# Mutational analysis of a nanobody modelled against a Vibrionaceae cold shock domain protein

The target was a cold shock domain-containing protein from Vibrionaceae, and the sequence used may represent one domain of it.

Target sequence: MANHRGYITVYEPLKGIGFIRRDRGKDVFLHYSNLDCPEESIIPGAYVTFELKDTPKGPRAEKIQVIGSID

The binder was a 122-residue nanobody (VHH), numbered here sequentially along its chain rather than by an antibody scheme.

Starting nanobody sequence: QVQLQESGGGLVQAGGSLRLSCAVSGSITNFSFMDWYRQAPGKQRELVASLSSSGITGYADSVKGRFTITRDNAKNTVYLQMNSLKPEDTAVYYCHALPSRGGVPSEDDQYWGQGTQVTVSS

In silico complex, binder last:
């Protein structure tokens, strides 16, 4: 089970990249290859669970699942 | 070190309301998330509502607009207000907590309640 939560702030479908805002810390980088959900569900305001990977370029999300949307 | 105790489940007619409570006790008080999950027979456990330490909430599409997660810090209690209940909301509901570690969710610790049955009849 993924231990991190956040919501999508932006997603660029042509590039397949976006960012997840979390309660604290830097926005987390999203790449479409790490989605465990339909790409079509990655829209601003979508609420996601994910695993966090710290990389030299910054935090990156893996195993991303959309559960719904922020209130 | 942490105990979660749910209450408020029961049998209710479709269209009705219930409020679930999750009392948090023990030595750990800083949580990144307090969540409600549910599990219907034969289905995987699903995240229904999540509340962050700063107050950001997220909801499964199936419950958004009908369910509300809130917290009373003075009572160390998290609530799930469930309105306009449908038979498909029938499930065991679990309280879940993820402690903070250095401002991020803990990788090793998570806590679950025992679950409370919610049954919605037609």
């Amino acid at each position: 089970m993924a231990n991190h939560r956040g919501y999508i702030t932006v997603y660029e479908p042509l590039k397949g990249i976006g960012f997840i805002r979390r309660d604290r810390g830097k926005d987390v980088f999203l790449h479409y290859s790490n989605l465990d959900c339909p790409e079509e569900s990655i829209i601003p305001g979508a609420y996601v669970t994910f695993e966090l990977k710290d990389t030299p370029k910054g935090p990156r999300a893996e195993k991303i699942q959309v559960i719904g949307s922020i209130d | 070190q942490v105990q979660l105790q749910e209450s408020g489940g029961g049998l209710v007619q479709a269209g009705g309301s219930l409020r679930l409570s999750c009392a948090v006790s023990g030595s750990i008080t800083n949580f990144s998330f307090m969540d409600w999950y549910r599990q219907a027979p034969g289905k995987q456990r699903e995240l229904v509502a999540s509340l962050s330490s700063s107050g950001i909430t997220g909801y499964a599409d199936s419950v958004k607009g009908r369910f509300t997660i809130t917290r009373d810090n003075a009572k160390n209690t998290v609530y799930l207000q469930m309105n306009s209940l449908k038979p498909e909301d029938t499930a065991v509901y679990y309280c879940h907590a993820l402690p903070s570690r250095g401002g991020v969710p803990s990788e090793d610790d998570q806590y679950w309640g025992q679950g409370t049955q919610v049954t919605v009849s037609s």

The site on the target included strand residues H4, R5, Y7, Y47 and I67 to I70, with loop residues M1 to N3, R22 to G25 and D71. In the starting model, target R5 lay against nanobody F33, D35, Y37 and L47. Serines in CDR2 hydrogen bonded to target D23 and Y47, the stretch from nanobody T57 to D61 paired with the target's C-terminal backbone, and CDR3 met the target's N-terminus.

All structures and binding outcomes below are predictions, with no experimental measurement behind them. Each variant was built on, and compared with, the best design up to that point, termed the incumbent.

## 1. S50V and V104I

For S50V with V104I, predicted binding moved sharply downward. In the incumbent, S50 of CDR2 hydrogen bonded to target Y47 and packed against it, whereas V104 of CDR3 made no persistent contact. The variant could not be placed on the target with confidence. Replacing the serine hydroxyl with a branched hydrocarbon was the likelier cause, although the mutations were not separated.

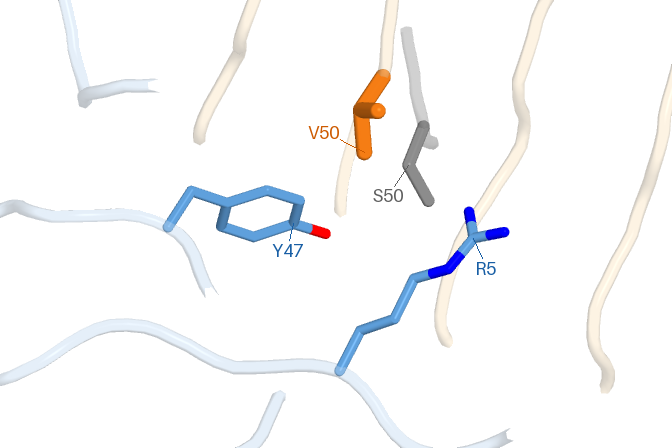
S50V is shown with target R5 and Y47, with the old side chain in gray, the new one in orange and target residues in blue. These views use one predicted model apiece and draw its polar contacts as dashes; some don't hold up in repeat predictions, and the text doesn't count them.

## 2. F33D

According to the prediction, the F33D variant bound far worse than the incumbent. F33, in CDR1, had packed against target R5, and no reliable complex was obtained with aspartate. An acid near arginine might seem attractive, but nanobody D35 already supplied a salt bridge, and the lost packing surface probably mattered more.

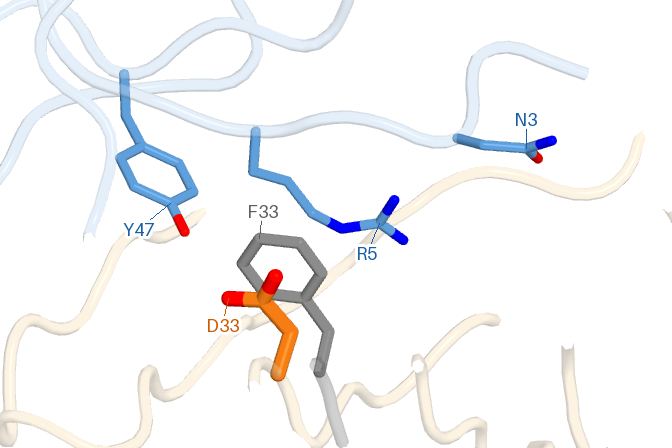
F33D is shown with target N3, R5 and Y47.

## 3. S50I

Under S50I, the modelled interaction was strongly disfavoured, and the binding mode became uncertain. Isoleucine could not reproduce the serine's hydrogen bond to target Y47 and required more room. This single mutation, consistent with variant 1, suggested that position 50 suited a small polar residue.

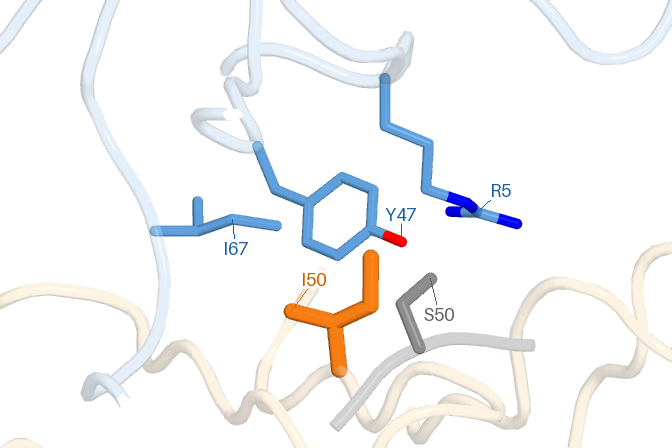
S50I is shown with target R5, Y47 and I67.

## 4. D35E, Y59N and L98Y

Together, D35E, Y59N and L98Y left predicted binding essentially unchanged. In CDR1, E35 preserved the salt bridge to target R5. In CDR2, N59 kept the backbone pairing with target S69 and replaced packing on target D71 with a hydrogen bond. In CDR3, Y98 packed against target N3 as leucine had. Nanobody T57 gained a hydrogen bond to target D71, while nanobody E107 lost one to target H4. The contacts were thus largely conserved or exchanged, and the starting design was retained.

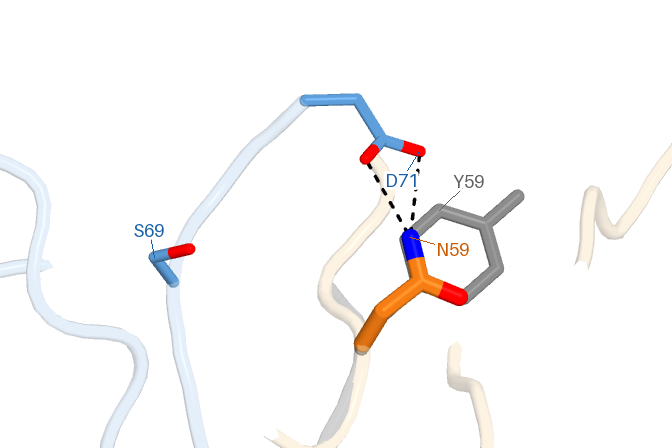
Y59N is shown with target S69 and D71.

## 5. D35T, S53T and Y59W

The variant carrying D35T, S53T and Y59W was predicted to bind far worse than the incumbent and gave no dependable pose. Threonine at 35 removed the charge that had paired with target R5. S53T added a methyl group to a CDR2 residue bonded to target D23, and Y59W enlarged the ring beside target D71. Loss of the salt bridge was a plausible cause, but any of these could have contributed.

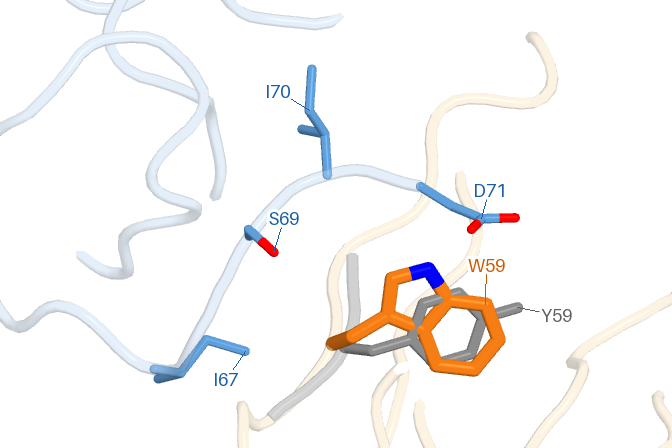
Y59W is shown with target I67, S69, I70 and D71, with the variant laid onto the earlier design's pose.

## 6. F33L

With F33L, the computed interaction was heavily disfavoured, and no well-defined complex emerged. Leucine kept the hydrophobic character of the residue that had packed on target R5. Hydrophobicity alone therefore appeared insufficient, and side-chain shape probably mattered.

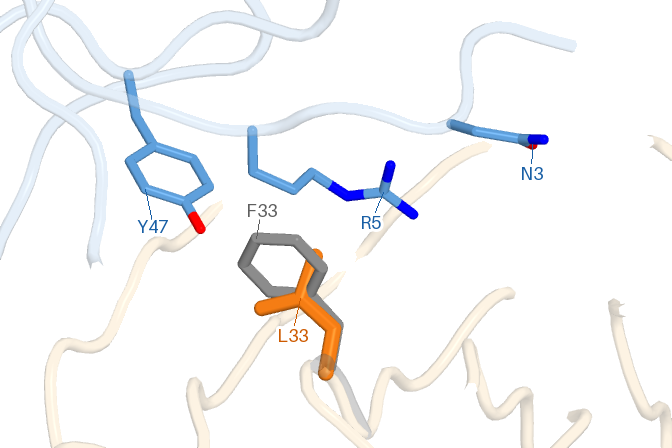
F33L is shown with target N3, R5 and Y47, with the variant superimposed on the earlier design's pose.

## 7. G58L and L98F

For G58L with L98F, predicted binding fell steeply. G58, in CDR2, had only grazed target Y47, S69 and I70, while L98 had packed on target N3. The variant's placement was unresolved. Because position 98 had accepted tyrosine in variant 4, crowding by leucine at 58 seemed the more probable explanation.

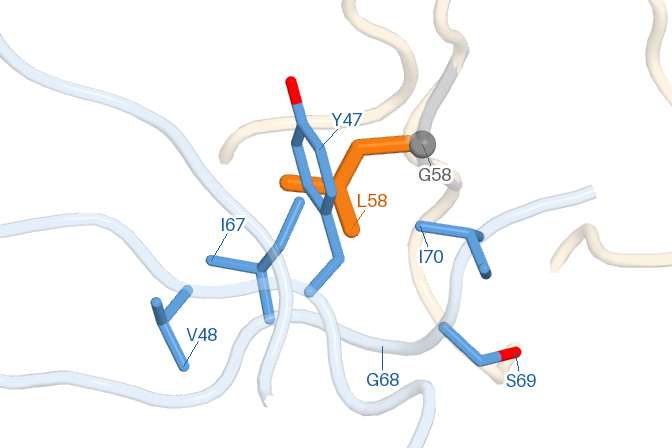
G58L is shown with target Y47, V48 and I67 to I70, with the variant laid onto the earlier design's pose.

## 8. F33W, S52G and Y59A

According to the prediction, the F33W, S52G and Y59A variant bound worse than the incumbent. It placed a larger ring at the contact with target R5, removed the CDR2 serine side chain that bonded to target D23, and deleted the ring that packed on target D71. No trustworthy pose was available to apportion the loss among these changes.

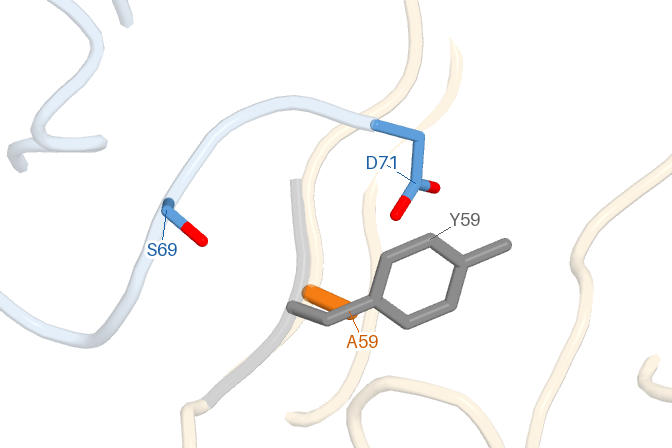
Y59A is shown with target S69 and D71.

## 9. I56F, G58N and V104L

Under I56F, G58N and V104L, interaction was predicted to be strongly disfavoured, and the model did not settle on a binding mode. I56, in CDR2, had packed against target Y7, G58 had lain close to target Y47, and V104 had no stable partner. Added bulk at 56 or 58 may have prevented CDR2 from seating against the target.

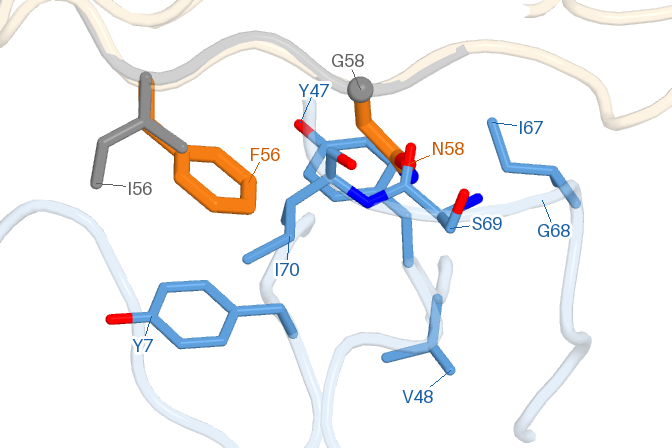
I56F and G58N are shown with target Y7, Y47, V48 and I67 to I70, with the variant overlaid on the earlier design's pose.

## 10. F33Y

For F33Y, predicted binding moved upward. Tyrosine retained the packing against target R5 and added a hydrogen bond to that residue's backbone, while nanobody S50 also gained a hydrogen bond to target R5. The hydroxyl evidently supplied a polar contact without sacrificing the fit of the ring. This variant became the incumbent.

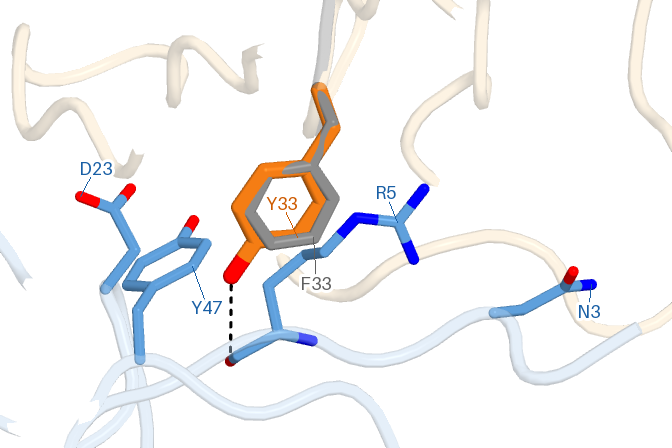
F33Y is shown with target N3, R5, D23 and Y47.

## 11. I56V, T57K and P105Y

The I56V, T57K and P105Y variant was predicted to bind much as the incumbent did. V56 packed on target Y7, whereas I56 in the incumbent only brushed target D23. K57 kept the CDR2 backbone hydrogen bond to target D71, which required no particular side chain. In CDR3, Y105 packed on target N3 as well as H4, the proline's partner. The hydrogen bond from nanobody S50 to target R5 was lost, possibly offsetting these gains. The mutations were not adopted.

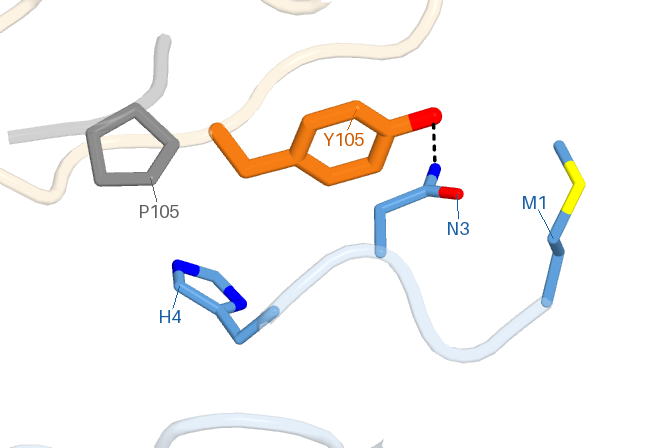
P105Y is shown with target M1, N3 and H4, with the old binder laid onto the new pose.

## 12. Y33W and L98F

With Y33W and L98F, the modelled interaction was greatly disfavoured, and no credible pose remained. Tryptophan removed the hydroxyl that had bonded to the target R5 backbone and added bulk, while phenylalanine replaced the leucine against target N3. Each substitution had already appeared in an unfavourable variant, so neither could be held solely responsible.

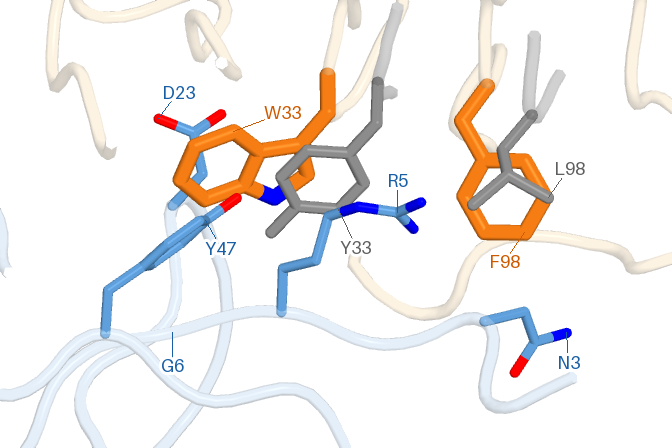
Y33W and L98F are shown with target N3, R5, G6, D23 and Y47.

## 13. D35E, G58Q and Y59V

For D35E, G58Q and Y59V, predicted binding dropped sharply, leaving the complex poorly defined. Glutamate at 35 had maintained the salt bridge to target R5 in variant 4, which directed suspicion to CDR2. Glutamine may have been too long for the space beside target Y47 and I70, or valine may have replaced the packing on target D71 poorly.

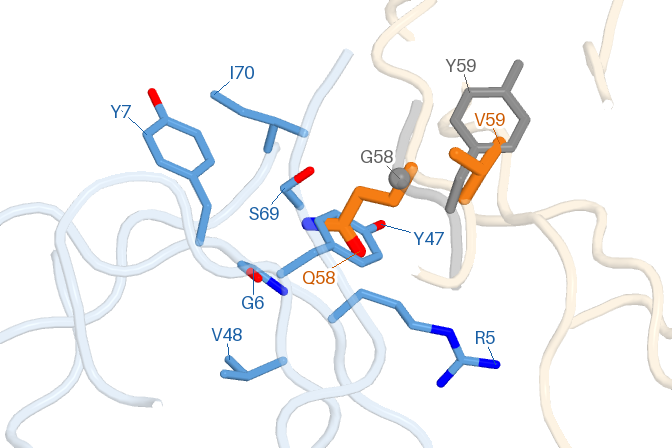
G58Q and Y59V are shown with target R5, G6, Y7, Y47, V48, S69 and I70, with the variant laid onto the earlier design's pose.

## 14. T57K, G58A and P105Y

According to the prediction, the T57K, G58A and P105Y variant bound far better than the incumbent. A58 packed against target Y47 and I70, which glycine had scarcely reached. K57 preserved the backbone bond to target D71, and Y105 made no lasting contact, giving up the proline's packing on target H4. Nanobody Y33 gained packing on target D23 and Y47 and a hydrogen bond to the D23 backbone, while nanobody D61 lost its backbone bond to target I67.

T57K and P105Y had brought no net benefit alongside I56V in variant 11. This pointed to G58A, although it was not tested alone. A methyl group plausibly filled a shallow hydrophobic gap too small for leucine, asparagine or glutamine. All three mutations were carried forward.

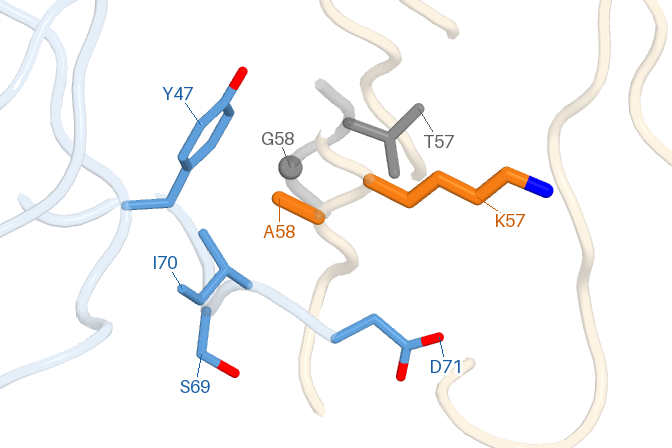
G58A and T57K are shown with target Y47, S69, I70 and D71.

## 15. Y33P and I56V

Under Y33P and I56V, interaction was predicted to be favoured. P33 still packed on target R5 but relinquished the tyrosine's hydrogen bonds and its packing on target D23 and Y47. V56 kept the contact with target I70 and added target Y7. Elsewhere, nanobody S32 gained a hydrogen bond to target D23 and nanobody R101 packed on target R24, while nanobody E107 lost packing on target H4.

The compact proline ring may have constrained CDR1 and allowed neighbouring residues to approach, but its contribution was not separated from that of valine. An aromatic residue at 33 was evidently not essential. This variant became the incumbent.

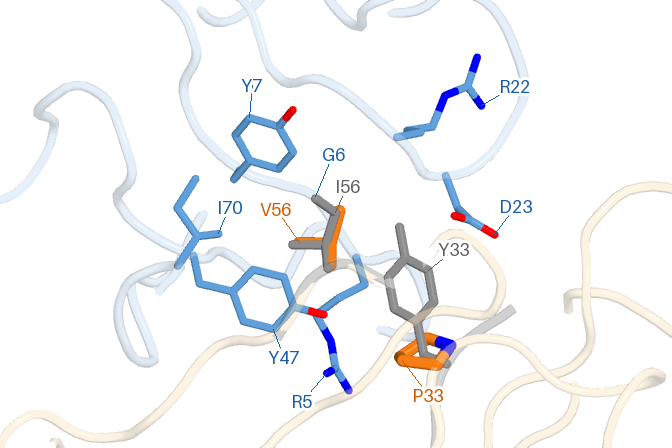
Y33P and I56V are shown with target R5, G6, Y7, R22, D23, Y47 and I70.

## 16. D35W and S54Q

For D35W with S54Q, predicted binding declined steeply, and the nanobody could not be docked reliably. Tryptophan replaced the acidic partner of target R5 with a large neutral ring. Glutamine lengthened a CDR2 residue that had bonded to target D23 through both backbone and side chain. Either change could have disrupted the polar core of the interface.

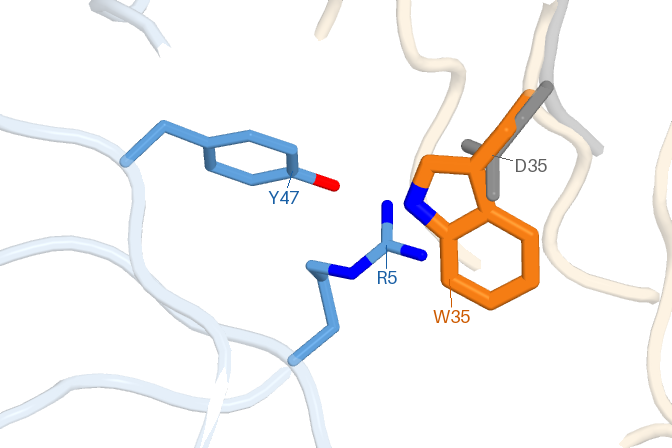
D35W is shown with target R5 and Y47, with the variant superimposed on the earlier design's pose.

## 17. E107T

The E107T variant was predicted to bind about as well as the incumbent. E107, in CDR3, had formed a backbone hydrogen bond with target N3, which threonine only skimmed. That contact therefore appeared dispensable, and the mutation was not adopted.

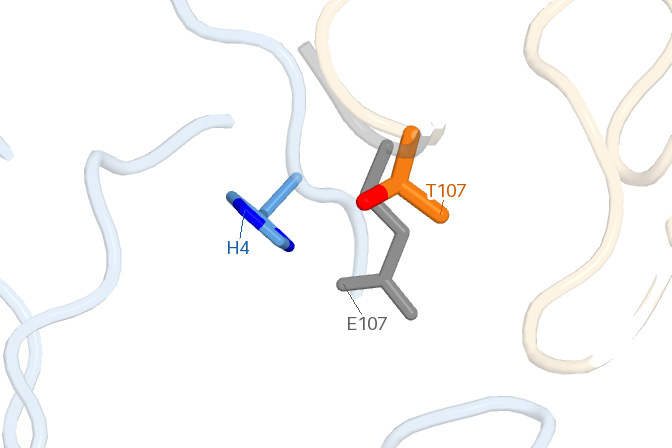
E107T is shown with target H4.

## Final design and preferences of the target

The best design was variant 15, carrying F33P, I56V, T57K, G58A and P105Y relative to the start. It had a confidently modelled interface and was predicted to bind far better than the starting nanobody.

Final nanobody sequence: QVQLQESGGGLVQAGGSLRLSCAVSGSITNFSPMDWYRQAPGKQRELVASLSSSGVKAYADSVKGRFTITRDNAKNTVYLQMNSLKPEDTAVYYCHALPSRGGVYSEDDQYWGQGTQVTVSS

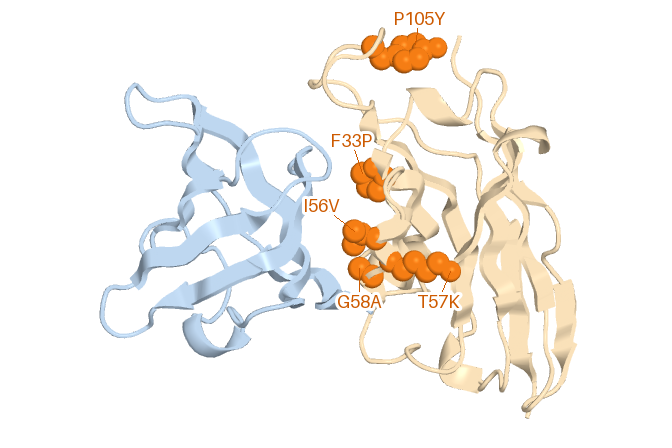
The whole final complex is shown with the target in pale blue, the nanobody in pale orange and side chains differing from the start as orange spheres.

The predictions favoured a binder that surrounded target R5, with an acid at nanobody position 35, a hydrogen bond from nanobody Y37 and a modest ring at 33. Tyrosine improved on phenylalanine there, and proline served in the best design together with V56. They also favoured small hydroxyl side chains, with nanobody S50 bonding to target R5 and Y47, and nanobody S32 and S52 to S54 bonding to target D23.

Against target Y7, Y47 and I70, small hydrophobic residues were preferred, namely valine at 56 and alanine at 58. Nanobody positions 57 and 59 paired with target D71 and S69 through the backbone and tolerated some side-chain variation, as did CDR3 positions 105 and 107.

The predictions argued most directly against aspartate or leucine at 33 and isoleucine at 50. On the weaker evidence of combined mutations, they also disfavoured tryptophan at 33, loss of the acid at 35, replacement of the serines facing target D23, phenylalanine at 98, and residues larger than alanine at 58.